Designing a minibinder for a GCN5-related N-acetyltransferase

Target, a GCN5-related N-acetyltransferase from Methanoregula: MTAIVRRATPADIGPILALGTADPAFGVSPRIRFYEREELAEWIAEPGENFLLVIGDAGEICGFCFAKRMSSHWAYLDNFYVRPGVRGHGHGRLLMQALLDLLQGEKIAYLSTLVAESDPFLAEYFRAGGMTPEKKYVWLERFVGDKTSGTSP

Starting binder, 93 residues: MSDEEIEKIAEKLTEKFSKMMKQSGDYDEVFEKLKAEIRKYIKDASDSDSDSDDDDDDDDFNEIYMMVVERLRDKFNYKPPYTRSSTFSLAFR

In silico complex, binder last:
Amino acid sequence: MTAIVRRATPADIGPILALGTADPAFGVSPRIRFYEREELAEWIAEPGENFLLVIGDAGEICGFCFAKRMSSHWAYLDNFYVRPGVRGHGHGRLLMQALLDLLQGEKIAYLSTLVAESDPFLAEYFRAGGMTPEKKYVWLERFVGDKTSGTSP
Amino acid sequence: MSDEEIEKIAEKLTEKFSKMMKQSGDYDEVFEKLKAEIRKYIKDASDSDSDSDDDDDDDDFNEIYMMVVERLRDKFNYKPPYTRSSTFSLAFR
Repeated sequence: MTAIVRRATPADIGPILALGTADPAFGVSPRIRFYEREELAEWIAEPGENFLLVIGDAGEICGFCFAKRMSSHWAYLDNFYVRPGVRGHGHGRLLMQALLDLLQGEKIAYLSTLVAESDPFLAEYFRAGGMTPEKKYVWLERFVGDKTSGTSP
Repeated sequence: MSDEEIEKIAEKLTEKFSKMMKQSGDYDEVFEKLKAEIRKYIKDASDSDSDSDDDDDDDDFNEIYMMVVERLRDKFNYKPPYTRSSTFSLAFR
């Protein structure tokens, strides 16, 4: 296996967007889409606050993860993704290990995430990555106003 | 354990446990059985080569378990429930 995990660079923004916009698992509506290009660029520019990693195999980006610093010692894992064509071959484990190593170097002692209760596979997956399910939450959401400036219809 | 051995074990267990999950409504029980079977494969391999390399065994266990769970999730074509805020923080796919 020749997969390599590293921090994302600006050259990876296009490939990350391609993954996030092509997979229906991310898309929901014309108003709510995957991460925006400007957003990814800002995250890459602030590596102490934004832990954006990519995994490449044979020179092609096939996955990524994004965790955000919530405080001096806490990060929240927002997305963890490996495209369907390479799943089940160890790429996710490499990506998780690289994330944990990076967070340790950033002196983050606490990593949290949320998974859907109806997805028992994902909870077991992150449990194998060392994350222990402790609490259950109800996801509550609301749209605020009609539109926000800068959002494309 | 070699990458080839790990791949063969993962393939075999994915096939076996996908059938078991189709027949069972208790996925927690199936996951426990899967973990137990992986430990058996690792123990059998250790008995044939060397004793007492627990760090290598833990890494092999986790690699196989994560591969199988990921493959099983794909086989069942699981998708999270549709939400309109799935691109905001706290969302997993």

The target's site combines a helical patch (Pro120, Phe121, Glu124, Tyr125, Ala128) with Asp119, the Arg87–Gly88–His89 loop and nearby Arg93. The binder covers it mainly with helix 3, while Met21, Tyr27 and Phe31 help surround the target's Phe121. All structures and binding outcomes here are computed predictions, not measurements.

Edited residues belong to the binder, and the partners they touch belong to the target. Each mutant is built on and compared with the best design so far, and its edits carry forward only where stated.

1. What does Glu70Asp + Leu72Phe + Leu90Gln do? In helix 3, Glu70 lies against Arg87, Gly88 and Tyr125, and Leu72 against Phe121; Leu90 in helix 4 meets Tyr76 and Trp139. Result: The mutant ranks lower, with no reliable placement on the target. Shortened reach, crowding or lost hydrophobic contact could each contribute.

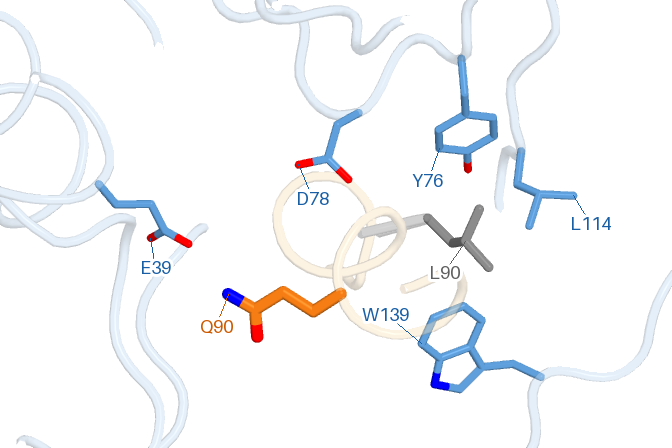
Leu90Gln near the target's Tyr76 and Trp139, with the old side chain gray, the new one orange and target residues blue. Here and below, any dashes link polar atoms that lie close in one sampled model; only those that persist from model to model count as bonds in the text.

2. Does Arg93Val matter? The binder's own Arg93, at the chain's end, has no lasting target contact. Result: The ranking is essentially unchanged. The pose moves, but valine finds no partner either.

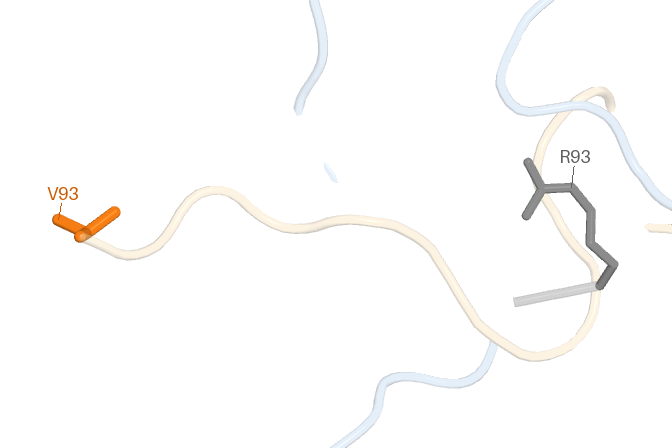
Arg93Val, with no target residue close enough to show.

3. How does Met67Glu + Leu72Glu fare? In helix 3, Met67 rests on Gly88 and His89, and Leu72 on Phe121. Result: The mutant scores far below the starting design, and its docking is uncertain. Charges probably suit these contacts poorly, since burying a carboxylate means stripping away its water.

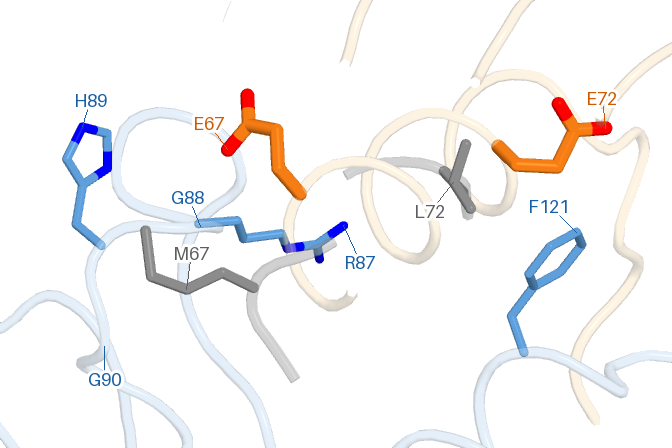
Met67Glu + Leu72Glu beside the target's Gly88, His89 and Phe121.

4. What about Glu7Leu? Glu7 in helix 1 only grazes His89. Result: Predicted affinity holds level. Leucine brushes Gly88 and His89. In a shifted pose, binder Glu63 forms a salt bridge with Arg93 and binder Phe92 meets Leu122, without net benefit.

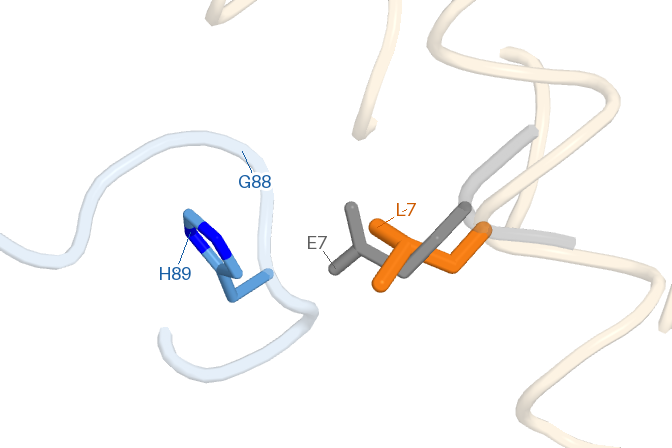
Glu7Leu near the target's Gly88 and His89.

5. What follows from Asn62Leu + Glu63Asp? In helix 3, Asn62 skims Arg93 and Ala128, while Glu63 leans on Arg93. Result: Predicted affinity increases greatly, and both edits are kept. Leu62 packs against Arg93, and Asp63 forms a salt bridge with it. As the pose adjusts, binder Asp59 adds a backbone hydrogen bond to Arg93, Arg73 reaches Leu122 and Phe88 reaches Trp139, though Tyr78 leaves Asp119. The pair plausibly satisfies both the arginine's nonpolar stem and its charged tip, but neither edit is tested alone.

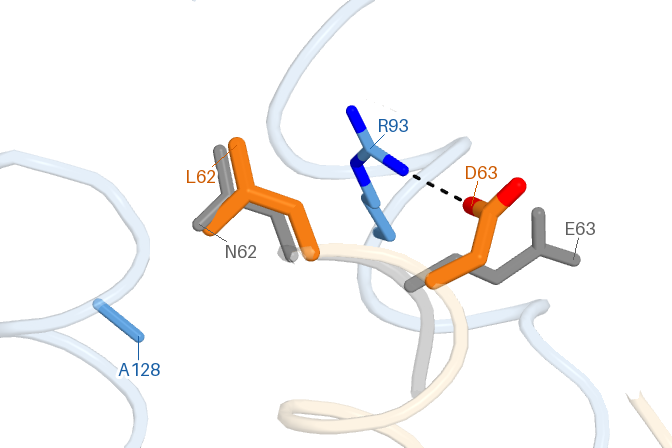
Asn62Leu + Glu63Asp beside the target's Arg93 and Ala128.

6. How does Arg73Ser + Pro80Gly + Pro81Leu compare? Arg73 in helix 3 pairs with Asp119 and touches Phe121 and Leu122, though it sits near the like-charged Arg87. Neither loop proline holds a steady contact. Result: The mutant underperforms in silico. Ser73 retains only Phe121. In the altered pose, Leu81 meets Phe80, Val82 and Tyr125 and makes a backbone hydrogen bond with Tyr81. The lost salt bridge, or a floppier loop without its prolines, may outweigh these gains.

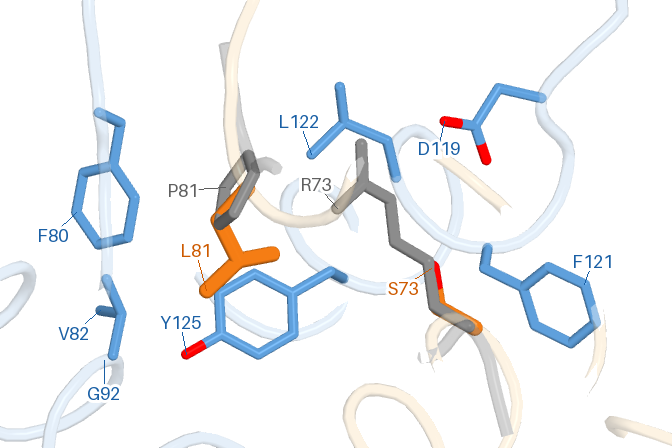
Pro81Leu and Arg73Ser among the target's Phe80, Val82, Asp119, Phe121 and Tyr125.

7. Does Ala91Asn change anything? Ala91 in helix 4 makes no regular contact. Result: The mutant ranks about the same. Asparagine stays unengaged, while a pose shift brings binder Tyr82 to Ser29 and Pro30 and takes Phe88 off Trp139.

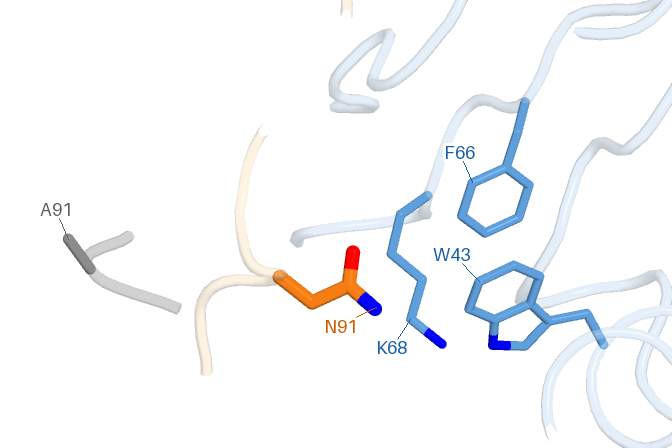
Ala91Asn with the target's Trp43, Phe66 and Lys68.

8. What is the effect of Lys79Glu + Phe88Met? Loop residue Lys79 lightly touches Ser118, and Phe88 in helix 4 rests on Trp139. Result: The mutant is predicted to bind worse. The binder repositions, with Glu79 grazing Ala25 and Met88 moving to Ile32. Lost aromatic packing is a doubtful sole cause, since mutant 7 gives up that contact harmlessly.

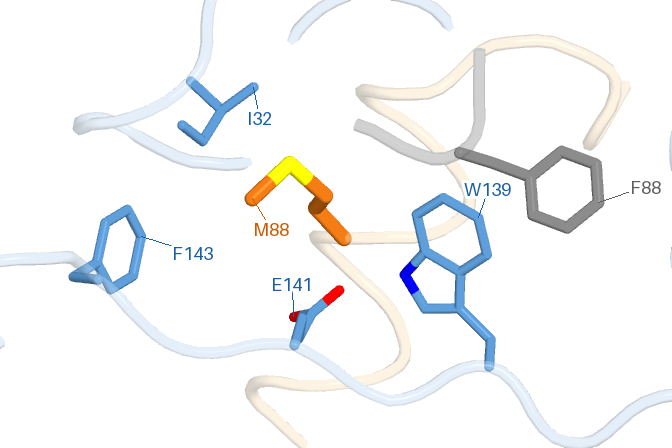
Phe88Met with the target's Ile32 and Trp139.

9. Where does Asp28Leu lead? Asp28 in helix 2 has no consistent target partner. Result: The mutant scores above the best design so far, and Leu28 is kept. The pose shifts, but leucine has no steady partner either, so direct contacts do not explain the gain.

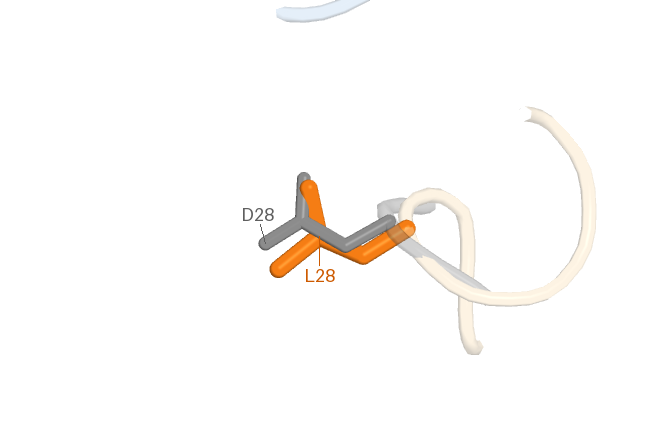
Asp28Leu, with no target residue within view.

10. What does Ser86Gln + Leu90Ser bring? At this stage, neither helix 4 residue steadily touches the target. Result: The mutant scores on a par with the best design so far. Gln86 reaches Val28 and Ser90 remains free, suggesting that both positions are peripheral.

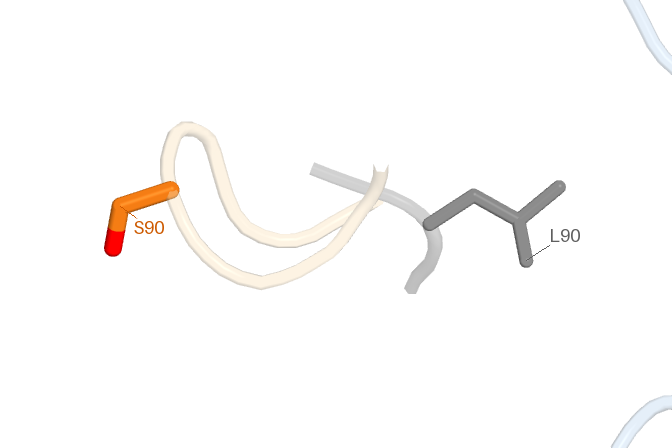
Leu90Ser, with no target residue near enough to draw.

11. How about Glu7Phe + Ala91Thr? Glu7 now touches and hydrogen-bonds to His89, while Ala91 has no partner. Result: Predicted affinity hardly moves. Phe7 lies against His89 without that bond, binder Arg71 also loses its hydrogen bond to His89, and Thr91 stays unengaged. These bonds appear dispensable or replaceable by ring packing.

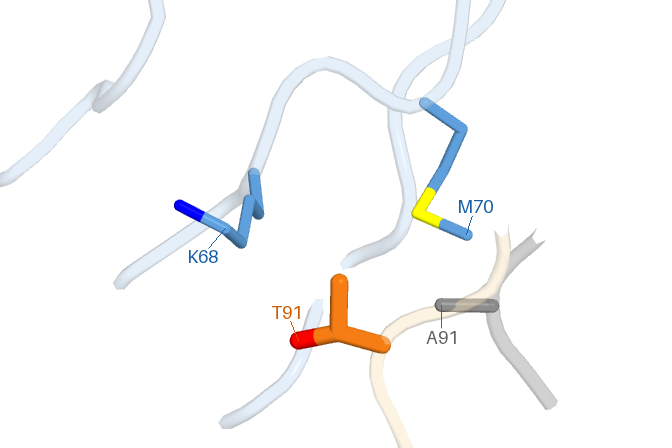
Ala91Thr with the target's Lys68 and Met70.

12. What happens with Met66Gln + Ser86Gln + Leu90Ser? Met66 in helix 3 spans Arg93, Tyr125, Ala128 and Gly129; the other two lack steady contacts. Result: Predicted affinity decreases. Gln66 retains only Tyr125, hydrogen-bonding to its backbone, while a pose shift brings binder Leu62 onto Ala128. Since the other edits are neutral together in mutant 10, Met66Gln is implicated, probably through lost packing in this setting.

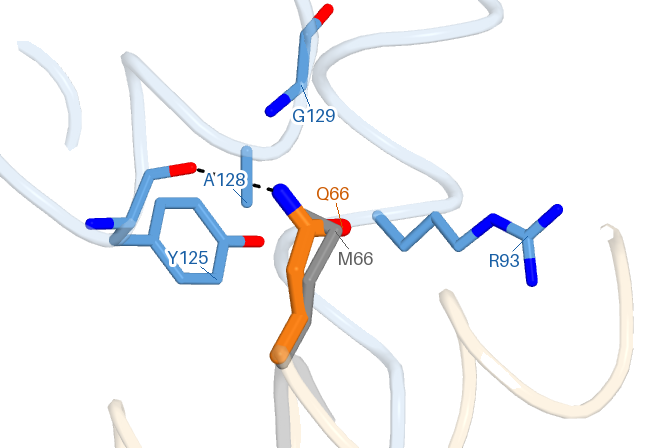
Met66Gln beside the target's Arg93, Tyr125, Ala128 and Gly129.

13. Does Ser85Glu make a difference? Loop residue Ser85 has no stable target contact. Result: The ranking stays much the same. The pose shifts, but the added acid finds no partner.

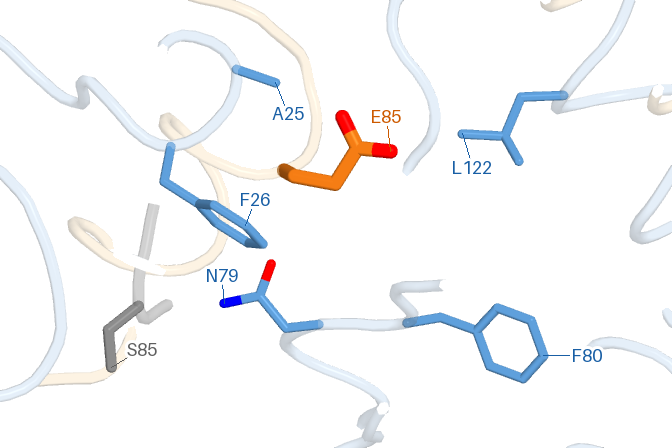
Ser85Glu with the target's Ala25, Phe26, Asn79 and Phe80.

14. What comes of Val69Ala + Arg73Ser + Arg84Glu? Val69 in helix 3 sits against Phe121, Glu124 and Tyr125. Arg73 forms a salt bridge with Asp119, as loop residue Arg84 does with Glu141. Result: The mutant ranks far lower, and no dependable complex emerges. Reduced core packing, lost salt bridges and repulsion from Glu141 are all plausible causes that cannot be separated here.

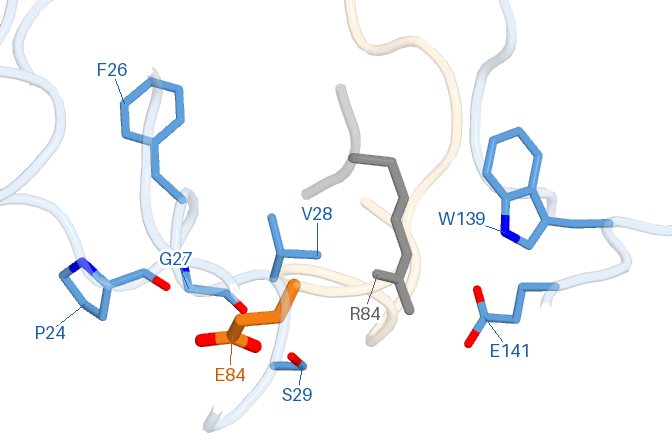
Arg84Glu near the target's Val28, Trp139 and Glu141.

15. What does Asp49Glu do? Asp49 lies in an acidic loop without lasting target contact. Result: The mutant is predicted to bind about equally well. Although the pose moves, glutamate preserves the charge and likewise stays unengaged.

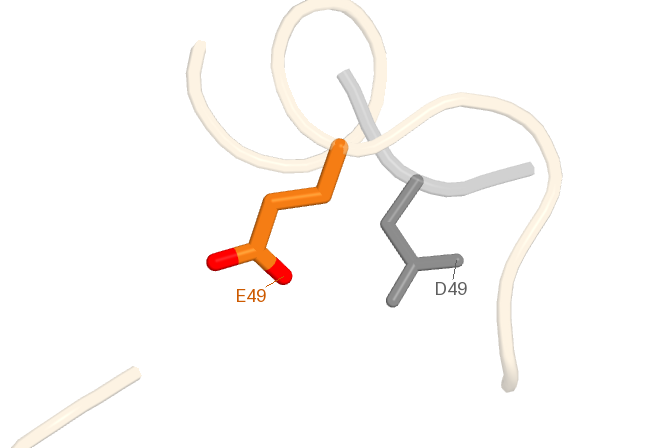
Asp49Glu, with no target residue close by.

16. How does Met67His + Glu70Asn + Pro81Asn perform? Met67 covers Gly88 and His89. Glu70 touches Arg87, Gly88 and Tyr125 and hydrogen-bonds to the Gly88 backbone, while Pro81 has no steady partner. Result: The mutant underperforms badly in silico and cannot be placed with confidence. Disturbing the fit against the target's Arg87–His89 loop is a likely cause, though the proline edit may contribute.

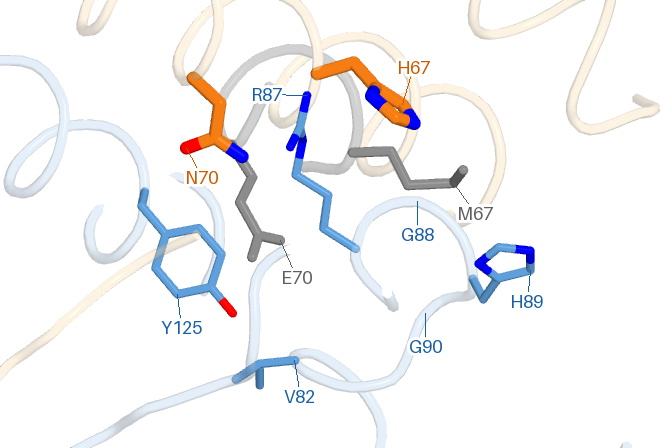
Glu70Asn and Met67His beside the target's Arg87, Gly88, His89 and Tyr125.

17. What is the outcome of Met66Gln + Val69Leu + Leu90Ser? Met66 contacts Arg93, Tyr125, Ala128 and Gly129, Val69 contacts Phe121, Glu124 and Tyr125, and Leu90 is unengaged. Result: The mutant outperforms the best design so far in silico, and all three edits are kept. Gln66 again hydrogen-bonds to the Tyr125 backbone, and binder Leu62 gains Ala128 as the pose shifts. Leu69 lies against Glu124 and Tyr125 but leaves Phe121. The larger leucine may compensate for methionine's lost packing. However, this mutant also differs from mutant 12 in retaining Ser86, so Val69Leu is not isolated.

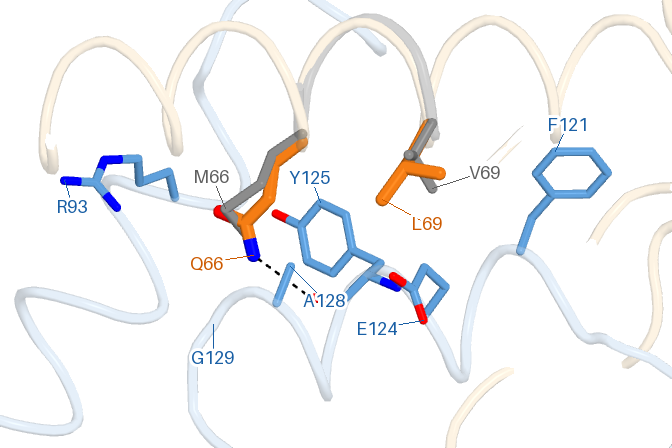
Met66Gln + Val69Leu beside the target's Phe121, Glu124, Tyr125 and Ala128.

Mutant 17 is the best overall. It carries Asp28Leu + Asn62Leu + Glu63Asp + Met66Gln + Val69Leu + Leu90Ser and ranks far above the start, with a confidently predicted interface.

Final binder: MSDEEIEKIAEKLTEKFSKMMKQSGDYLEVFEKLKAEIRKYIKDASDSDSDSDDDDDDDDFLDIYQMVLERLRDKFNYKPPYTRSSTFSSAFR

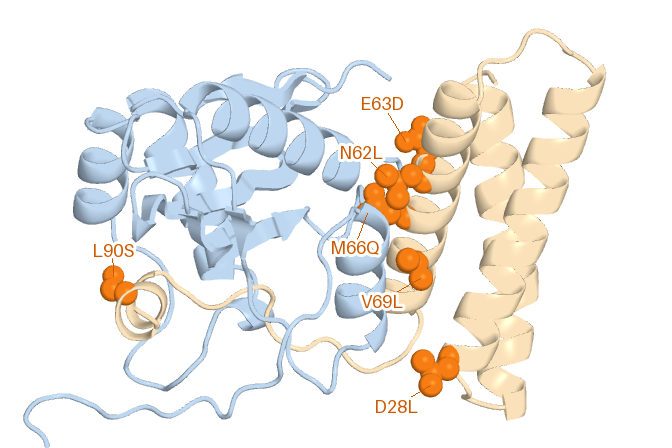
The final complex, with the target pale blue, the binder pale orange and side chains that differ from the start as orange spheres.

What does this target want from a binder? The predictions favor an interface carried by helix 3. Around the target's Arg93, they favor hydrophobic Leu62 beside acidic Asp63 and Asp59. Against Glu124 and Tyr125, they favor hydrogen-bonding Tyr65 and nonpolar Leu69, with Gln66 favored only in the combination containing that leucine. The target's Phe121 stays surrounded by hydrophobic Met21, Tyr27, Phe31 and Leu72. Met67, Glu70 and Arg71 fit the Gly88 loop, while Arg73 and Asp74 supply opposite charges to Asp119 and Arg87. Leu28 is favored for reasons the contacts do not reveal.

The predictions argue against charged or polar replacements at binder position 67, acidic or bulkier ones at 72, and shorter side chains at 69, 70 and 73, although all of this evidence comes from combined edits. Binder positions 7, 49, 85, 86, 90, 91 and 93 appear tolerant but offer little predicted gain.